Interviewer: A phenylalanine sits amid the leucines and valines of the binding site on bovine Centromere protein X, our target, and two helices of a 69-residue minibinder meet over it.

The target sequence is: MEETGAVFRKELVSKLLHLHFKDKKTKVSGDALQLVAELLKIFVVEAAIRSVRQAQAEGLAHVDVEQLEKVLPQLLLDF

The starting binder is: NPAPPYGPGLRLFAAVLEPFLDDEGDMQEVVEDVRQIFAEQLGPGRAPRFARVFERQIREILRQFRAAQ

Predicted starting complex, target first:
Amino acid sequence: MEETGAVFRKELVSKLLHLHFKDKKTKVSGDALQLVAELLKIFVVEAAIRSVRQAQAEGLAHVDVEQLEKVLPQLLLDF
Amino acid sequence: NPAPPYGPGLRLFAAVLEPFLDDEGDMQEVVEDVRQIFAEQLGPGRAPRFARVFERQIREILRQFRAAQ
């Protein structure tokens, strides 16, 4: 099934995980790659959502990177 | 400074992304995937700035993670 929105590419996730393993014996299933890709996307989406909420709490008409800077450290502790 | 507390998300995030401190090509691939997600969530006009700030903050966090090892 083709992807219908922005995602972390599974090929990139596979490359990332294999850089952590020293050898060719460690294999990561396609289901595990998909799960990791989904979790990484959820993190980025949550950062965006929290930035918008932060801008609303500040009474701003538009979100900008200052809100991302404020919410990202907290997100990393929460997530 | 002491290592920050680890939640499951931070552990996954750091495990996946930490090698990218040493590989700019792979980091820029990650940043491009991040930019596309921000474009979907916030619109294409904001996405490049958000991706650059996200990259900067993540690199700092990954450096702190590596230093704590």
């Amino acid at each position: 099934m083709e992807e219908t929105g922005a995602v972390f590419r599974k090929e990139l996730v596979s490359k990332l995980l294999h850089l952590h393993f020293k050898d060719k014996k460690t294999k990561v299933s396609g289901d595990a790659l998909q799960l990791v890709a989904e979790l990484l996307k959820i993190f980025v989406v949550e950062a965006a959502i929290r930035s918008v909420r932060q801008a609303q709490a500040e009474g701003l008409a538009h979100v900008d990177v200052e809100q991302l800077e404020k919410v990202l450290p907290q997100l990393l502790l929460d997530f | 400074n002491p290592a920050p507390p680890y939640g499951p998300g931070l552990r996954l995030f750091a495990a996946v992304l930490e090698p990218f401190l040493d590989d700019e090509g792979d980091m820029q691939e990650v940043v491009e995937d991040v930019r596309q997600i921000f474009a979907e969530q916030l619109g294409p006009g904001r996405a490049p700035r958000f991706a650059r700030v996200f990259e900067r903050q993540i690199r700092e966090i990954l450096r702190q993670f590596r230093a704590a090892q």

What evidence do we have?

Designer: Every structure and outcome here comes from a structure prediction model, and no binding has been measured. Each mutant is built on the best design so far and compared with it.

Interviewer: What does L10->A do in the binder's first helix?

Designer: Computed binding goes up, and the substitution is kept. Alanine still touches target L76, as leucine does, and binder Y6 now joins it there. The smaller side chain may let its neighbours settle closer.

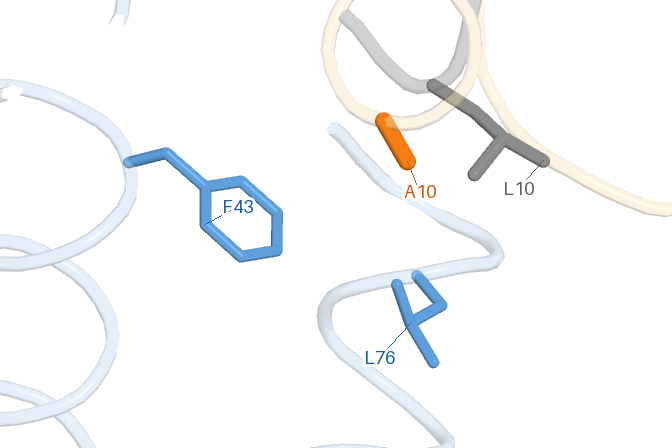
L10->A near target F43 and L76, with the old side chain gray, the new one orange and target residues blue. Here and below, any dashes link polar atoms that lie close in one sampled model; a bond that most other predictions lack is treated as absent in the text.

Interviewer: And E40->D, in the second helix?

Designer: Predicted binding holds level, so E40 stays. The shorter acid loses the salt bridge to target K41 but hydrogen-bonds to the backbone of target A6, which may compensate.

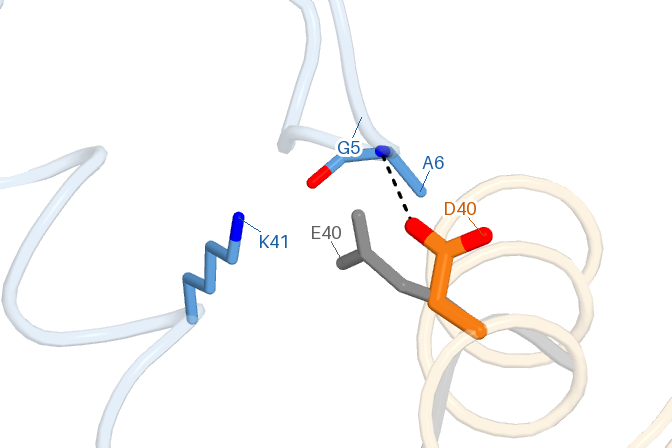
E40->D beside target G5, A6 and K41.

Interviewer: What about reversing a charge in the third helix, with R49->E?

Designer: Computed binding hardly moves, and R49 remains. A salt bridge with target D64 becomes a pairing of like charges. The contacts don't explain why that is tolerated.

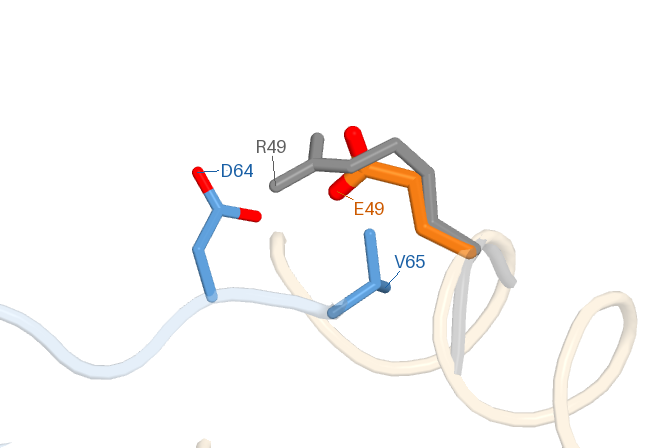
R49->E beside target D64 and V65.

Interviewer: Back in the first helix, how does F20->A fare?

Designer: This mutant is a better predicted binder and becomes the best design so far. The ring lies against target L12, L16 and L19, whereas alanine only grazes L16. Elsewhere, binder G7 gains a backbone hydrogen bond with target L77, so perhaps removing the ring improves the overall fit.

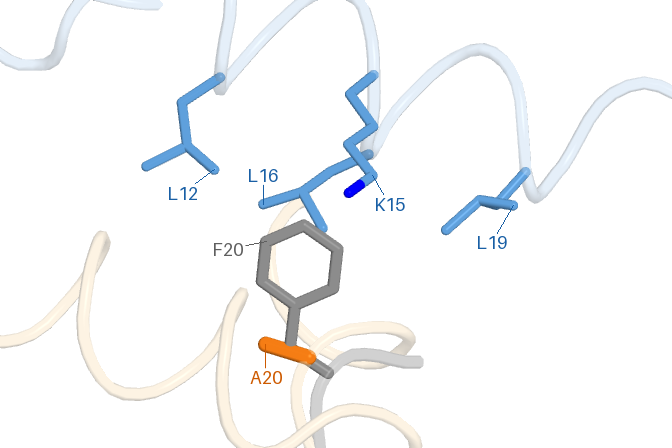
F20->A among target L12, K15, L16 and L19.

Interviewer: And Y6->V, in the binder's opening loop?

Designer: The prediction is much the same, so Y6 stays. Valine gives up most of tyrosine's contact with target L76, and binder G7 loses its backbone hydrogen bonds to the target. New contacts, including binder A10 against target F79, may offset that.

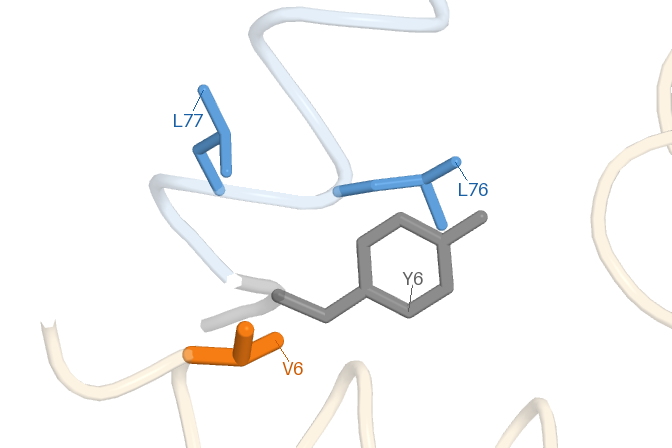
Y6->V near target L76 and L77.

Interviewer: What happens with E29->W in the second helix?

Designer: Computed binding stays level, and glutamate is retained. Tryptophan keeps the backbone hydrogen bond to target R9 and extends the packing from target L12 to R9 and E11, but several polar contacts disappear elsewhere.

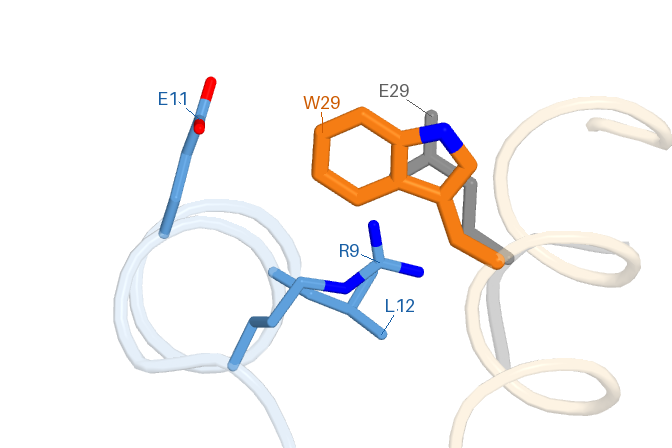
E29->W beside target R9, E11 and L12.

Interviewer: How about V16->L in the first helix?

Designer: It is an equivalent predicted binder, so V16 remains. Both side chains reach target L17 and L40, and leucine trades target V36 for target L16, one hydrophobic partner for another.

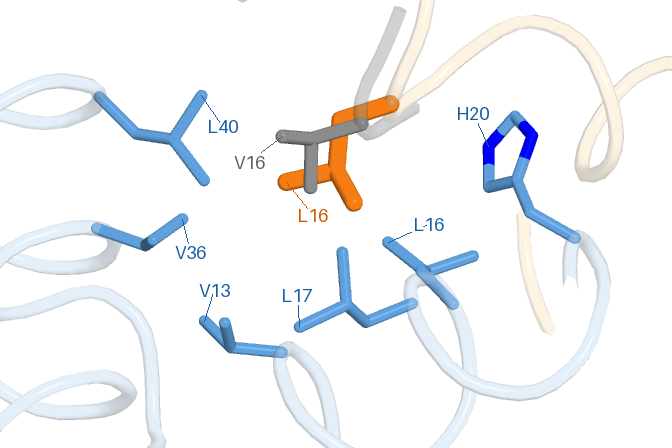
V16->L among target L16, L17, V36 and L40.

Interviewer: And V30->I in the second helix?

Designer: There is no real change in computed binding, and valine stays. The extra carbon turns a glancing contact with target L16 into packing, apparently too little to matter.

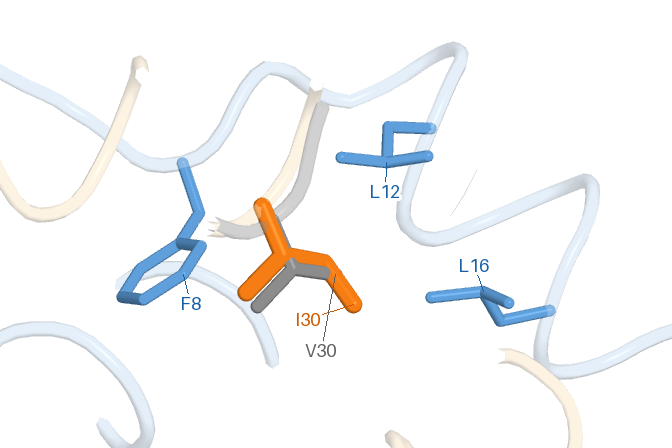
V30->I near target F8, L12 and L16.

Interviewer: Further along that helix, what does Q36->E do?

Designer: Predicted binding is steady, so Q36 remains. Either residue only brushes target A6, which suggests a position at the edge of the interface.

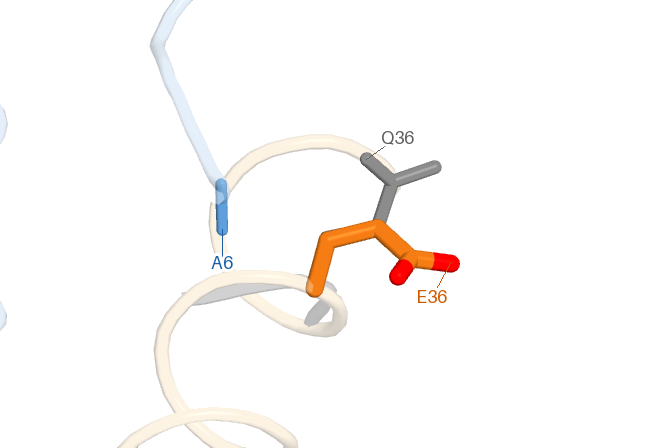
Q36->E near target A6.

Interviewer: And the same exchange in the third helix, Q57->E?

Designer: It makes no appreciable difference to the prediction, and glutamine stays. The two side chains have similar shapes, and both rest on target L72, a contact that probably depends little on charge.

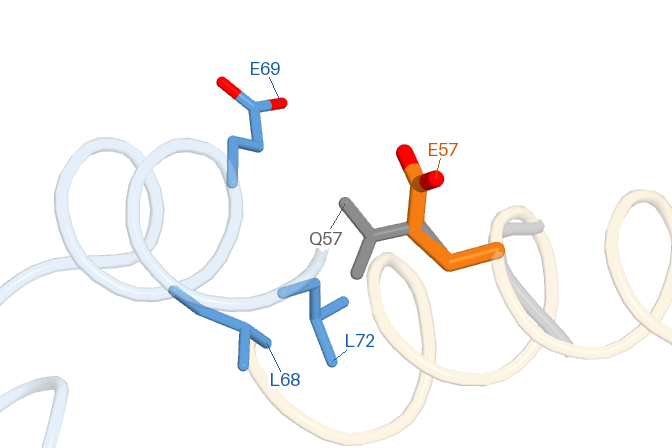
Q57->E beside target L68, E69 and L72.

Interviewer: One turn further on, what about I61->A?

Designer: Computed binding goes up slightly, and alanine is carried forward. It keeps the contact with target L76 and gives up target L72, which binder F54 now reaches. Removing a side chain branched close to the backbone may help this helix sit against the target.

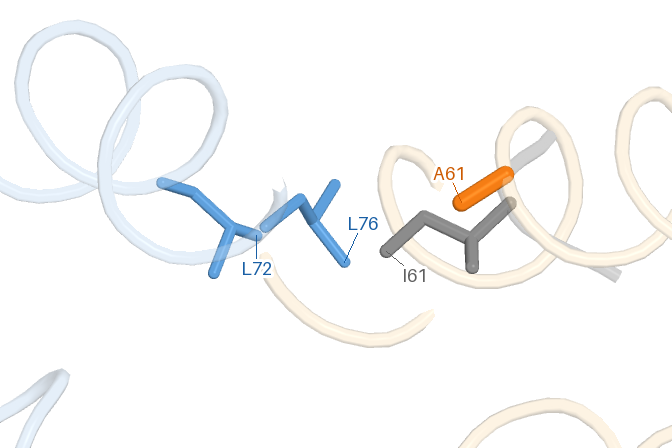
I61->A beside target L72 and L76.

Interviewer: Returning to the second helix, how does E29->D do?

Designer: The mutant is a comparable predicted binder, so E29 stays. Aspartate preserves the salt bridge and backbone hydrogen bond to target R9, along with the packing against target L12. The shorter acid seems to reach far enough.

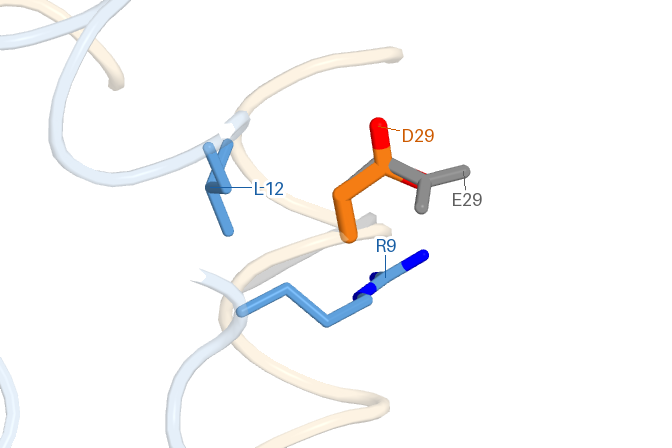
E29->D beside target R9 and L12.

Interviewer: And I58->L in the third helix?

Designer: Computed binding is essentially unchanged, and I58 remains. Isoleucine touches target F43 and L72, while leucine finds no consistent partner. New packing elsewhere, such as binder F38 on target L68, may cover the loss.

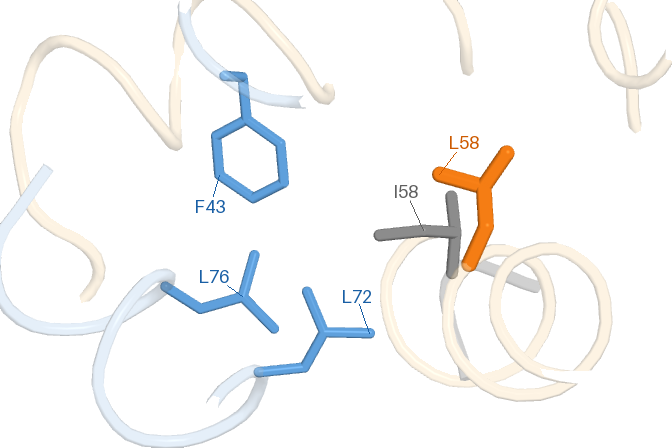
I58->L near target F43, L72 and L76.

Interviewer: What does D26->L do in the second helix?

Designer: Predicted binding comes out about even, so aspartate stays. Leucine forfeits the salt bridge to target K15 but still lies against target K15 and L16, and adds L12. Hydrophobic contact plausibly stands in for the charge pair.

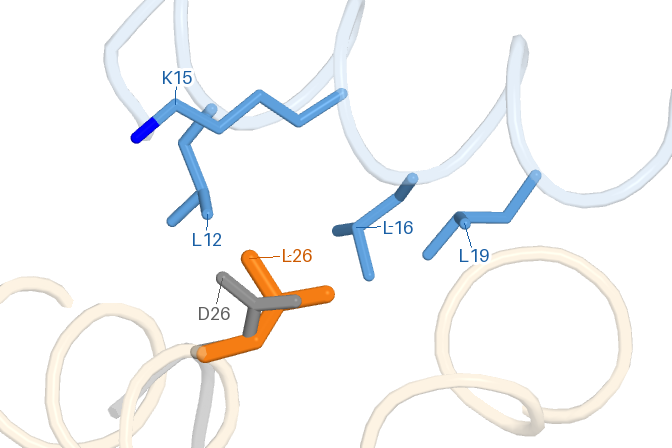
D26->L among target L12, K15, L16 and L19.

Interviewer: How about F54->V in the third helix?

Designer: Computed binding goes down, so phenylalanine is retained. Its ring spans target F43, V44 and L72, where valine only skims target L68 and L72. Binder I58 also loses touch with target F43. Valine is probably too short to fill this hydrophobic centre.

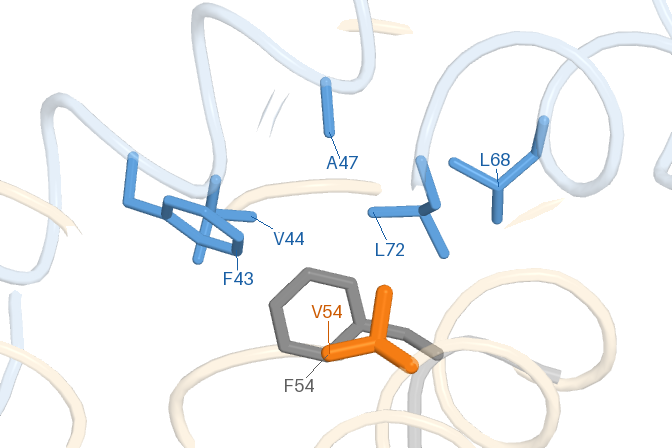
F54->V among target F43, V44, L68 and L72.

Interviewer: And P8->L, where the first helix begins?

Designer: The prediction stays put, and so does proline. Both residues make only a passing contact with target F79, and nothing else shifts.

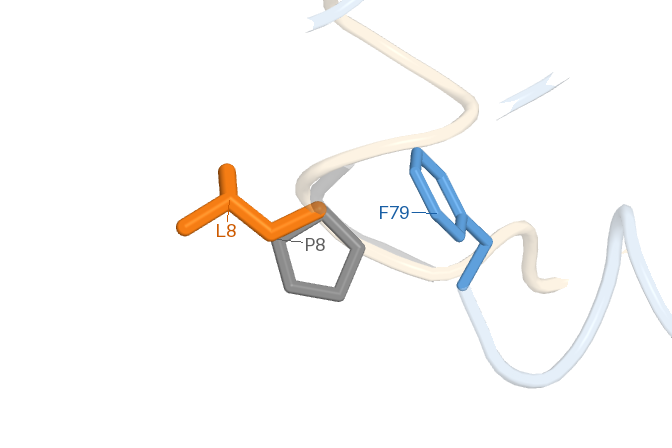
P8->L near target F79.

Interviewer: What comes of Y6->F in the opening loop?

Designer: It is neither a better nor a poorer predicted binder, and Y6 stays. Either ring leans on target L76, so the hydroxyl appears dispensable.

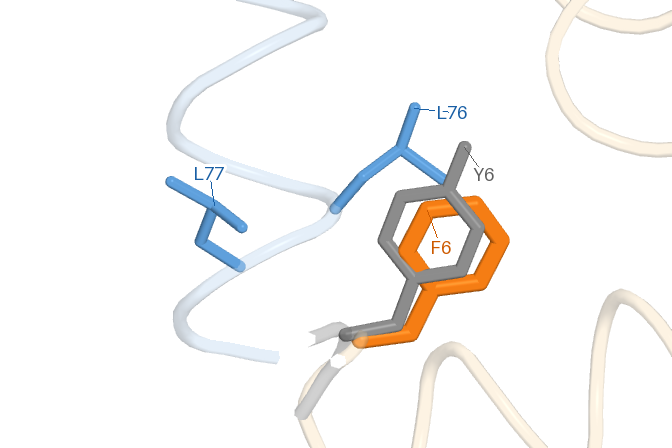
Y6->F near target L76 and L77.

Interviewer: And A61->M in the third helix?

Designer: Computed binding is about the same, so alanine remains. Both touch target L76. Since long, unbranched methionine is tolerated, isoleucine's slight disadvantage here may reflect its shape more than its size.

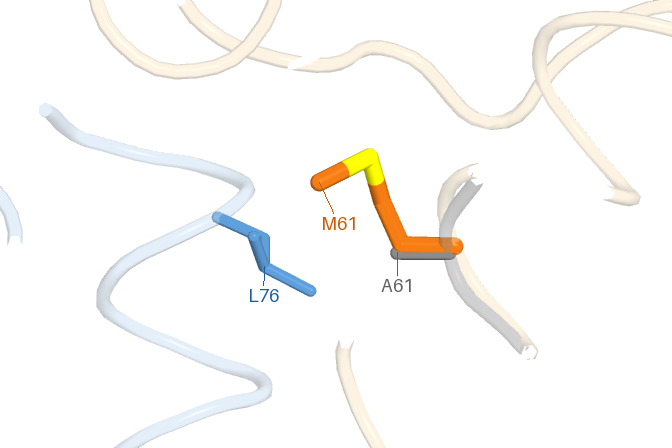
A61->M beside target L76.

Interviewer: Which design comes out best overall?

Designer: The one combining L10->A, F20->A and I61->A. It is a far better predicted binder than the start, and its interface is modelled with confidence.

Its sequence is: NPAPPYGPGARLFAAVLEPALDDEGDMQEVVEDVRQIFAEQLGPGRAPRFARVFERQIREALRQFRAAQ

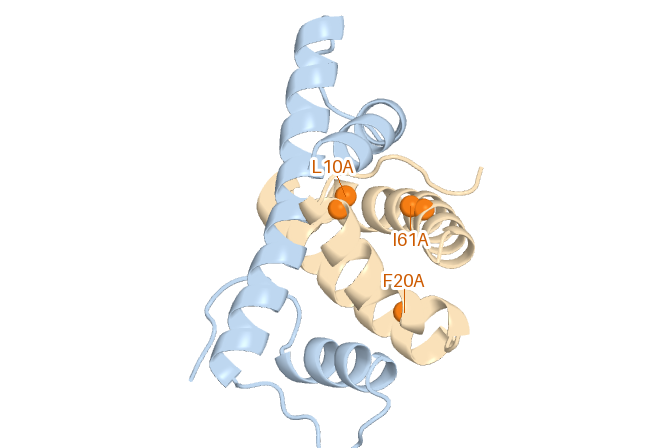
The final complex, with the target pale blue, the binder pale orange and the side chains from L10->A, F20->A and I61->A as orange spheres.

Interviewer: So what does this target want from a binder?

Designer: The predictions favor hydrophobic cover around target F43 and V44. Binder F54 has the clearest support, since its large ring does better than valine. Binder F13, V34, I37 and F38 share that surface, while F50 and V53 cover target V65 and L68, though the case for these six rests on contacts alone. Around this core, the modelled binder pairs D33 with target R9, and hydrogen-bonds the backbones of G7 and G9 to the target's C-terminal end.

At binder positions 10 and 20, the predictions favor alanine over the original leucine and phenylalanine, even though both face target leucines. At 61, alanine slightly outdoes isoleucine, and methionine serves about as well as alanine. The salt bridges from binder 26, 40 and 49 can each be given up with little computed effect. What the predictions advise against is shrinking binder F54 to valine, or assuming that a bulkier side chain with more contacts makes a better design.